The target is a eukaryotic cyclin-dependent kinases regulatory subunit: MSKKQIYYSDKYTDEEFEYRHVVLPKQLSKLVPTSHLMTEEEWRGLGVQQSQGWIHYMIHKPEPHILLFRRPLPKD

The starting binder is a nanobody: QVQLVESGGGLVQPGGSLRLSCAASGRSFSDYNLQSMAWFRQAPGQGLEAVATIIWKSGRPYYADSVKGRFTISRDNSKNTLYLQMNSLRAEDTAVYYCAAIVVDGEVALYWGQGTLVTVSS

The two are predicted to dock like this:
Amino acid sequence: MSKKQIYYSDKYTDEEFEYRHVVLPKQLSKLVPTSHLMTEEEWRGLGVQQSQGWIHYMIHKPEPHILLFRRPLPKD
Amino acid sequence: QVQLVESGGGLVQPGGSLRLSCAASGRSFSDYNLQSMAWFRQAPGQGLEAVATIIWKSGRPYYADSVKGRFTISRDNSKNTLYLQMNSLRAEDTAVYYCAAIVVDGEVALYWGQGTLVTVSS
């Protein structure tokens, strides 16, 4: 048994999206899919806890335990 | 603490089948915020490989490409038991298979079983 923290980055925006990255403990990296982007159910299954609307939008293949998230900015 | 105990390993010929089980002993999973469970394997002289994951609440499974169509992960929530049905076994499936549980309680905790050996040999 080991307890590890998940790191949640500060947020960054462009014109359309808010972004953040989430760093999993490395022992969980083997559970990160390499061939598809994770659904909300999938990344919550790895222990990620964040508000609704975040989309896993890119796989960082060199360091798959670093998860890249974005969500749409509020519209008018 | 939660202890995970695997069973069902053994010697089987190529093309054969085995069913692995992983049972919680000691504390109930209802005392923890269980997110998912998984099977991992480690062949002799190789690193640890994820085989399959199941989302505990929904039962939705996810598989490594190397086992898709041959292995089926499932769970019985009422018995706190995880299963792996392994069909069409190949020599490269030979490994120690480990059960793991992913629990969140402010932090992520990863519980591991002791492993069960599967040998696929003619």

The site spans the target's N-terminal tail, a helical stretch bearing Leu28 and Leu31, and the segment from Glu41 to Gln49. The nanobody's CDR3 loop runs along the tail, its framework meets target Leu31, and CDR1 and CDR2 face the helix carrying target Glu41 and Gly45. Numbering is sequential along each chain and follows no antibody scheme. All structures and binding effects here are computed, with none measured experimentally.

Each variant is compared with its parent, the best design so far. What happens with Tyr62→Ile, at a CDR2 position resting against target Glu42? Computed binding is essentially unchanged, and the starting design remains the parent. Isoleucine still touches that glutamate, so the aromatic ring appears dispensable.

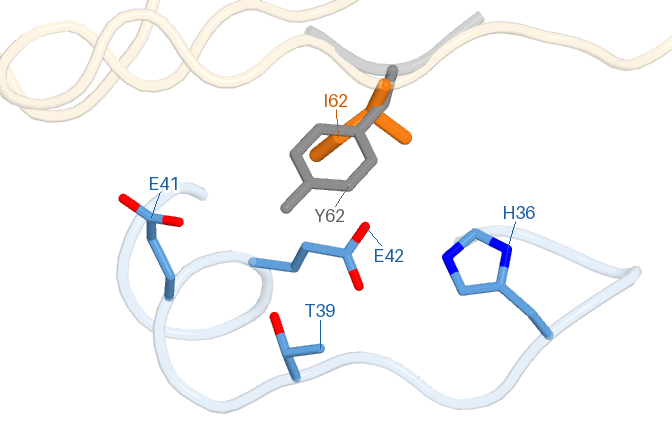
Tyr62→Ile near target Glu41 and Glu42, with the old side chain gray, the new one orange and target residues blue. The close-ups each come from a single predicted structure, whose polar contacts are dashed; a bond that most other predictions lack is treated as absent in the text.

Ser36 in CDR1 sits against target Gly45 and hydrogen-bonds to its backbone. What does Ser36→His do? It is predicted to weaken binding greatly, and no reliable pose emerges. Glycine allows a close approach, which probably leaves room for a hydroxyl but not a ring.

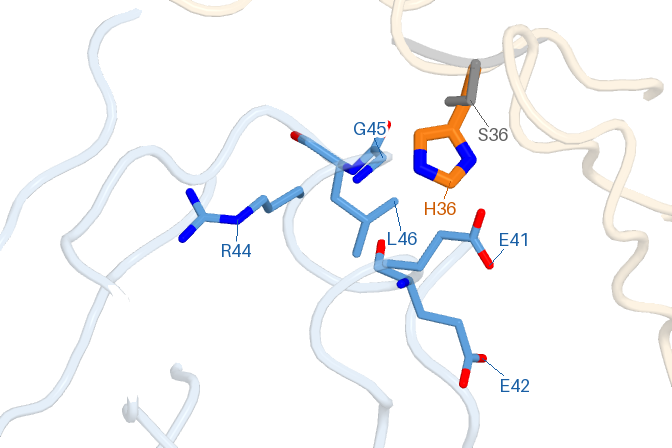
Ser36→His, laid onto the parent's pose near target Gly45 and Leu46.

How about Leu110→His in CDR3, where leucine touches target Leu28 and shares a backbone hydrogen bond with target Ser2? Computed binding drops sharply, leaving the complex uncertain. Histidine could make the same backbone bond, so the likelier problem is a polar ring replacing a hydrophobic contact.

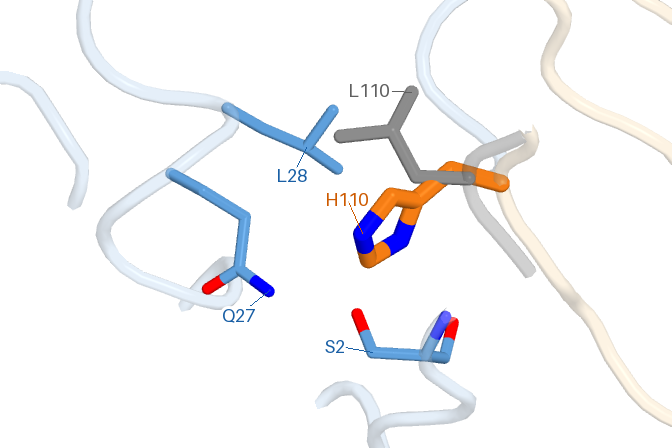
Leu110→His, overlaid on the parent's pose beside target Ser2, Gln27 and Leu28.

Ser58 in CDR2 hydrogen-bonds to target Glu41. How does Ser58→Asn fare? The variant is a far poorer predicted binder and cannot be placed with confidence. Asparagine also donates hydrogen bonds, but its longer amide may have the wrong reach for this carboxylate.

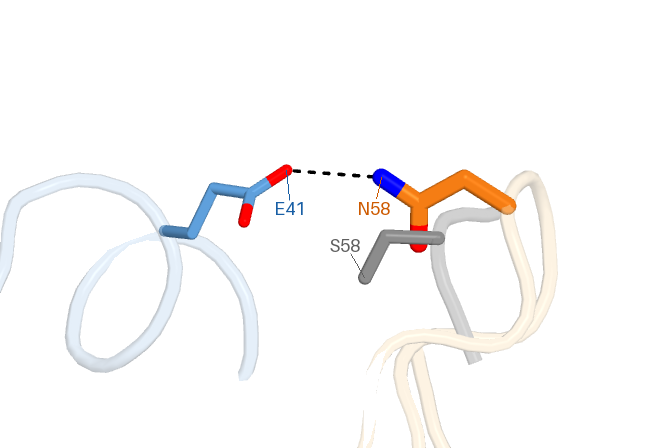
Ser58→Asn beside target Glu41.

What follows from Val108→Ile? This CDR3 valine nestles among target Lys4, Ile6, Pro25 and Leu28, pairing its backbone with that of the lysine. Computed binding goes down steeply, and the binding geometry is unresolved. Both side chains are branched and hydrophobic, which suggests that even one extra carbon overfills the space.

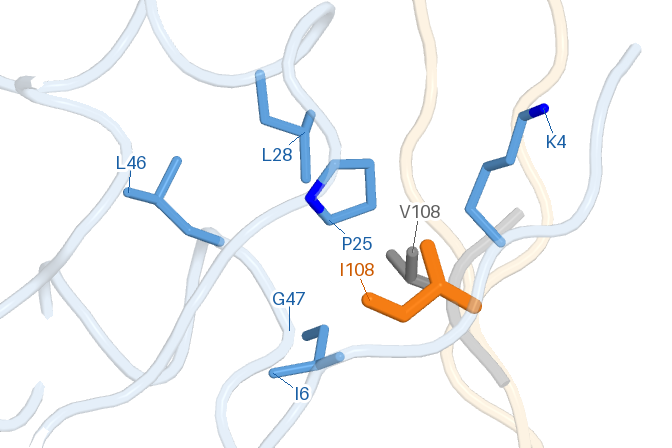
Val108→Ile, set in the parent's pose among target Lys4, Ile6, Pro25 and Leu28.

Ser28 in CDR1 has no lasting contact with the target. What is the effect of Ser28→Thr? It is predicted to be neutral and is not kept. Threonine also stays off the interface, and although binder Glu107 gains a contact with target Lys4, no clear benefit follows.

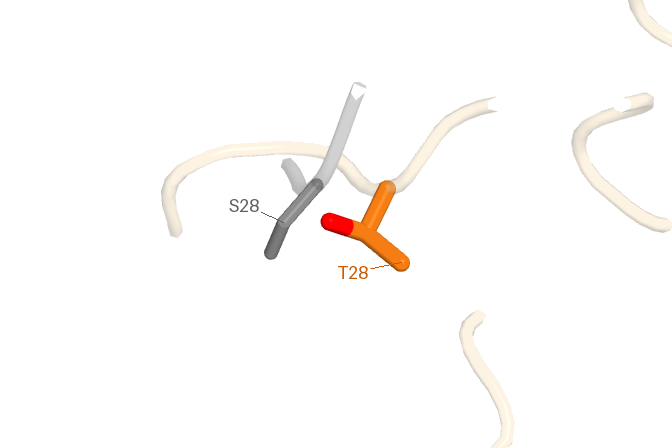
Ser28→Thr, with no target residue near enough to draw.

What about Ile102→Pro, where the CDR3 isoleucine lies against target Leu28 and Leu46? The mutation is predicted to be strongly deleterious, with no dependable model of the complex. Proline probably fits the leucines less well, and its constrained backbone may also reshape the loop.

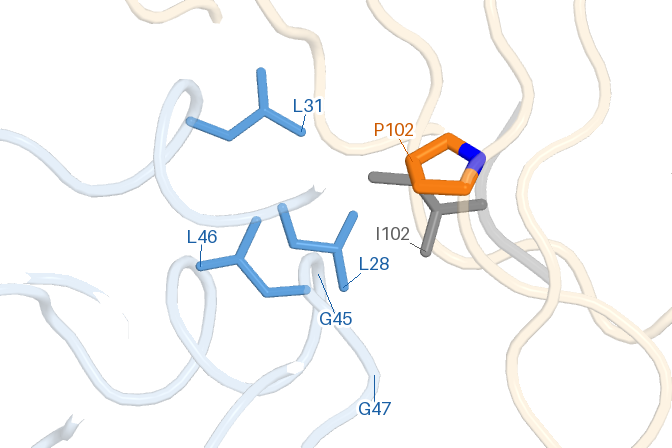
Ile102→Pro, superimposed on the parent's pose near target Leu28 and Leu46.

Ile55 in CDR2 leans on target Glu41. Where does Ile55→His take computed binding? Far down, and the nanobody's position becomes uncertain. Although histidine can hydrogen-bond to glutamate, this position may depend on a nonpolar fit against the glutamate's carbon atoms.

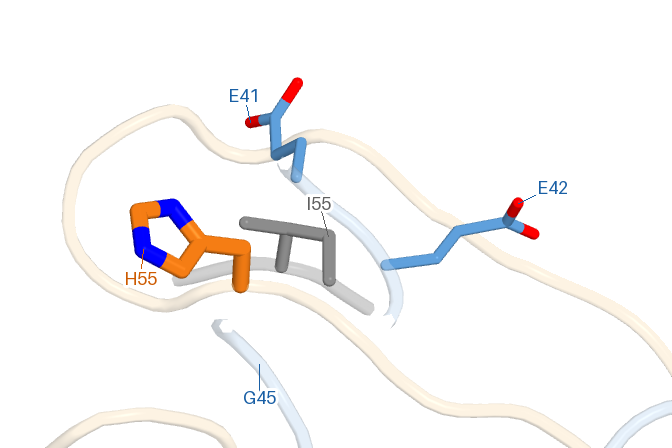
Ile55→His near target Glu41, Glu42 and Gly45.

And Gln35→His, at a CDR1 residue touching target Gly45? This is predicted to weaken binding severely, and there are no trustworthy new contacts to inspect. A flexible glutamine may follow the end of the target helix more easily than a rigid ring can.

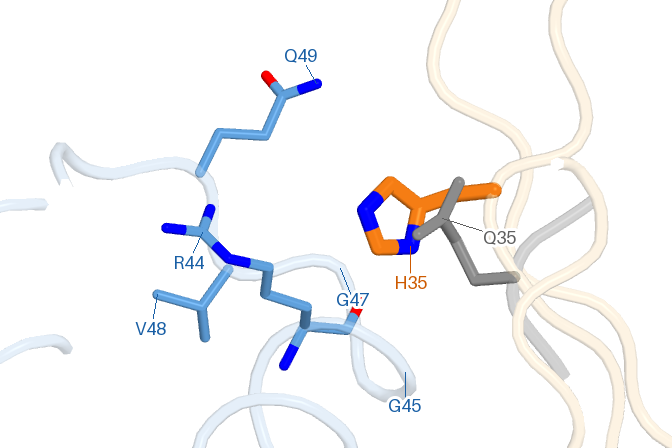
Gln35→His near target Arg44, Gly45 and Gln49.

What does Tyr62→Arg do, given that the tyrosine lies against acidic target Glu42? Computed binding stays about level, so the parent stands. Arginine forms no salt bridge with that glutamate. It hydrogen-bonds to the backbone of target Leu31 and touches target Pro33, while binder Thr53 settles against the same leucine. These gains may simply offset the lost tyrosine contact.

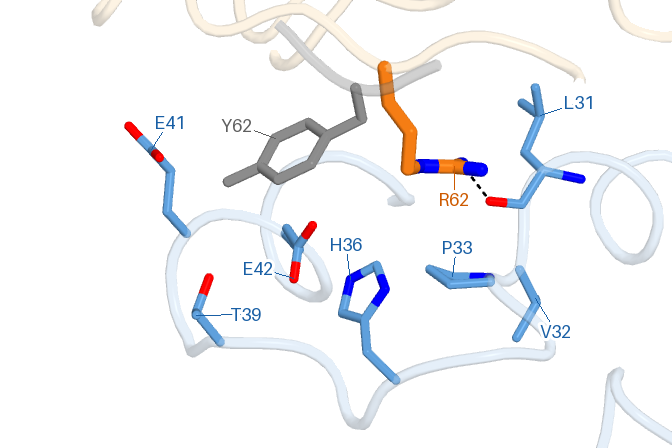
Tyr62→Arg among target Leu31, Pro33 and Glu42.

Ala109 in CDR3 touches target Lys3. What comes of Ala109→Asp? The variant is a poorer predicted binder, with no well-defined pose to show a salt bridge. Perhaps the position faces the lysine's hydrocarbon stem, where a short carboxylate would lose water without reaching the charged tip.

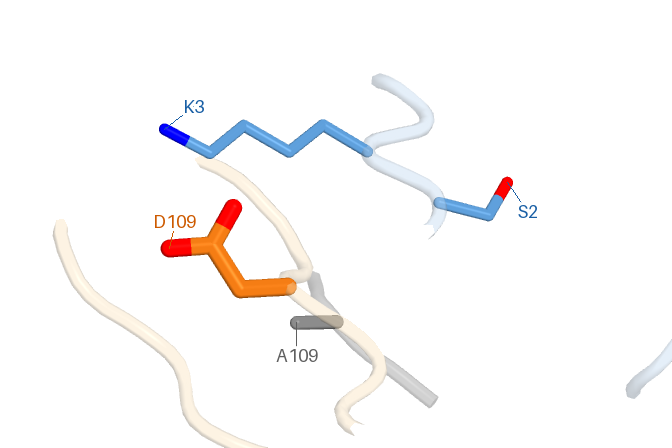
Ala109→Asp beside target Ser2 and Lys3.

How does Ile102→Met play out at the contact with target Leu28 and Leu46? Computed binding falls a long way, and no convincing arrangement is found. Methionine is hydrophobic and lacks proline's backbone constraint, so the two results together suggest that isoleucine's branched shape matters.

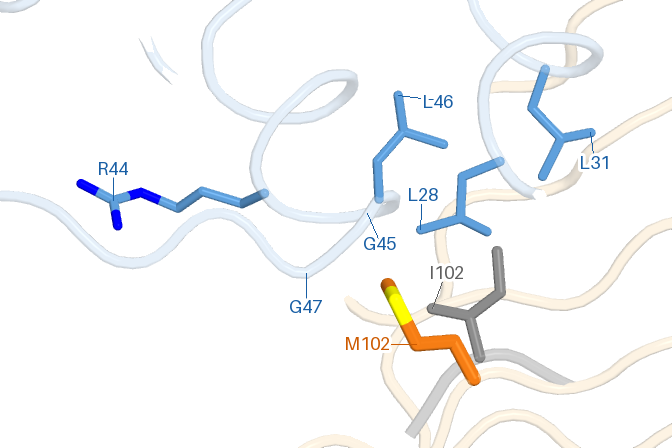
Ile102→Met, laid onto the parent's pose near target Leu28, Leu31 and Leu46.

What if Ile55→Lys replaces the isoleucine on target Glu41 with a positive charge? This is predicted to be highly deleterious, and the pose is unreliable. As with histidine, a possible polar partnership seems a poor trade for compact nonpolar packing.

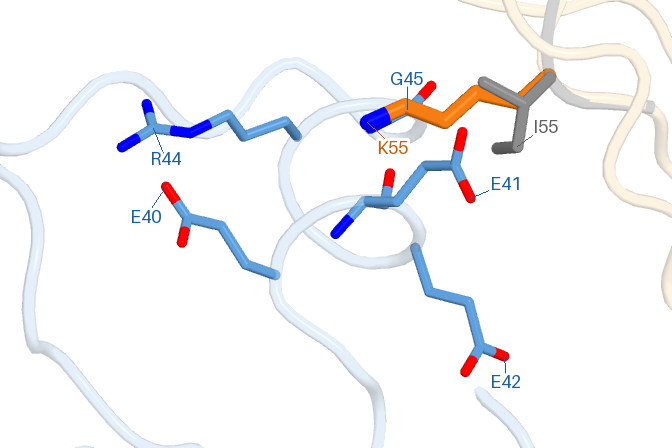
Ile55→Lys, overlaid on the parent's pose near target Glu40, Glu41 and Glu42.

What happens to the design with Ala109→Thr, at the alanine touching target Lys3? It becomes a much poorer predicted binder, without a settled pose. Threonine's hydroxyl may suit the spot poorly, or its branching next to the backbone may disturb CDR3's pairing with the target tail.

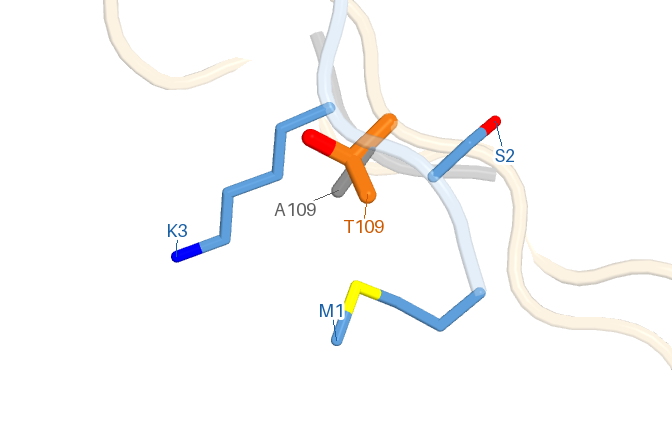
Ala109→Thr, set in the parent's pose beside target Met1, Ser2 and Lys3.

And what of Ser36→Glu, replacing the serine bonded to the backbone of target Gly45? Computed binding goes down heavily, and the new contacts cannot be read reliably. Glutamate, like histidine, is probably too large, and its carboxylate cannot donate a hydrogen bond as serine can.

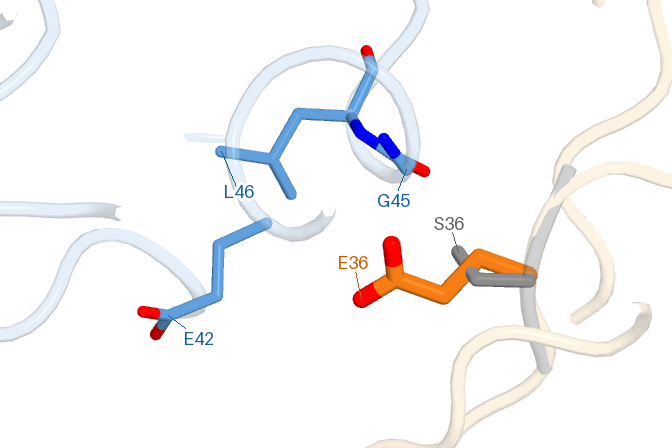
Ser36→Glu, superimposed on the parent's pose near target Glu42, Gly45 and Leu46.

How does Ala109→Leu fare at the contact with target Lys3? It is predicted to strengthen binding, and this variant becomes the parent. Leucine keeps the lysine contact and also reaches target Met1. Binder Glu107 leaves target Gln5 for a salt bridge with target Lys3, and binder Leu110 meets target Lys4, though binder Arg60 loses its salt bridge to target Glu41. Set against aspartate and threonine, the likely advantage is a longer nonpolar side chain that covers more of the tail.

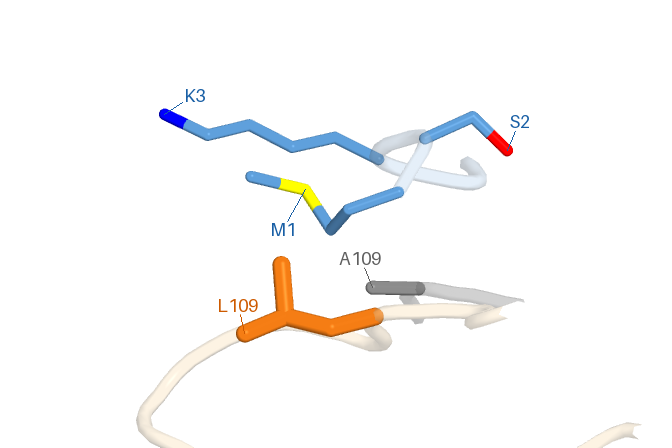
Ala109→Leu beside target Met1, Ser2 and Lys3.

With Leu109 in the binder, what does Tyr62→Ile do at the contact with target Glu42? Computed binding goes up, and the mutation is carried forward. Isoleucine touches target Pro33 as well as Glu42, and binder Arg60 now rests against that glutamate and forms a salt bridge with it. The same mutation is neutral in the starting design, so context matters. Possibly the smaller side chain lets Arg60, released from its earlier salt bridge, reach a new partner.

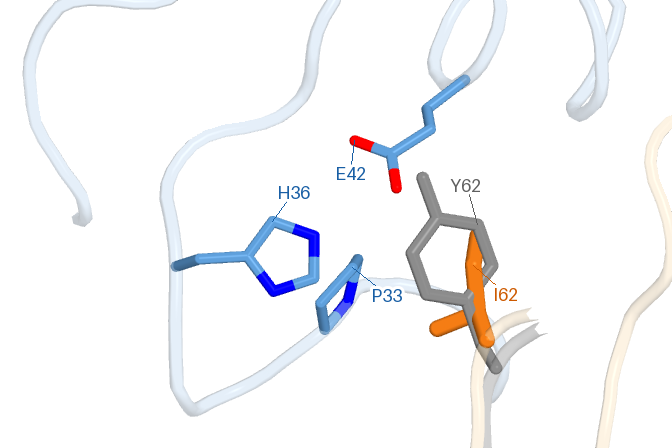
Tyr62→Ile near target Pro33, His36 and Glu42.

Thr53 in CDR2 only grazes target Leu31. What does Thr53→Tyr bring? It is predicted to be beneficial and is kept. Tyrosine lies against target Leu31 and Leu46 and hydrogen-bonds to the backbone of target Glu42. Its ring probably fills a hydrophobic gap while its hydroxyl anchors the tip. The binder's framework also gains hydrogen bonds, from the Leu48 backbone to target Lys30 and from Lys68 to target Ser35.

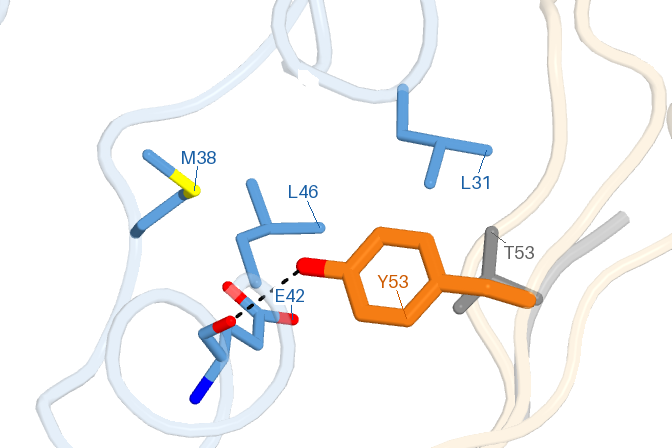
Thr53→Tyr among target Leu31, Met38, Glu42 and Leu46.

The best design overall carries Thr53→Tyr + Tyr62→Ile + Ala109→Leu. It is a far better predicted binder than the start, and its interface is modelled with confidence.

Its sequence is: QVQLVESGGGLVQPGGSLRLSCAASGRSFSDYNLQSMAWFRQAPGQGLEAVAYIIWKSGRPIYADSVKGRFTISRDNSKNTLYLQMNSLRAEDTAVYYCAAIVVDGEVLLYWGQGTLVTVSS

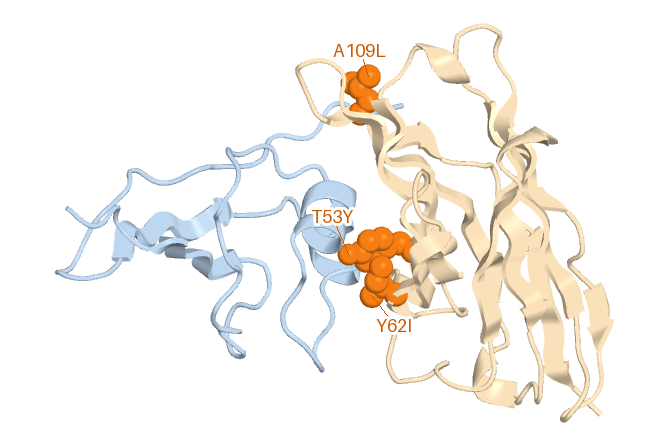
The final complex, with the target pale blue, the binder pale orange and the mutated side chains as orange spheres.

What, then, does this target want from a binder? Along its tail, the predictions favor backbone pairing through binder Val108 and Leu110, with a nonpolar leucine at 109 covering target Met1 and Lys3. Over the target's leucines, they favor branched Ile102 and a tyrosine at binder position 53 that can both pack and hydrogen-bond. Binder position 62 is more tolerant, with isoleucine preferred to tyrosine once Leu109 is present. Facing target Glu41 and Gly45, they favor keeping the binder's small hydrogen-bonding Ser36 and Ser58, nonpolar Ile55 and flexible Gln35.

The predictions argue against enlarging the binder's Ser36, Ser58 or Val108, reshaping its Ile102, or putting polar side chains at positions 55, 109 and 110. An opposite charge nearby is not enough reason to add a charged residue, since here the computed gains come with new nonpolar contacts alongside well-placed polar bonds.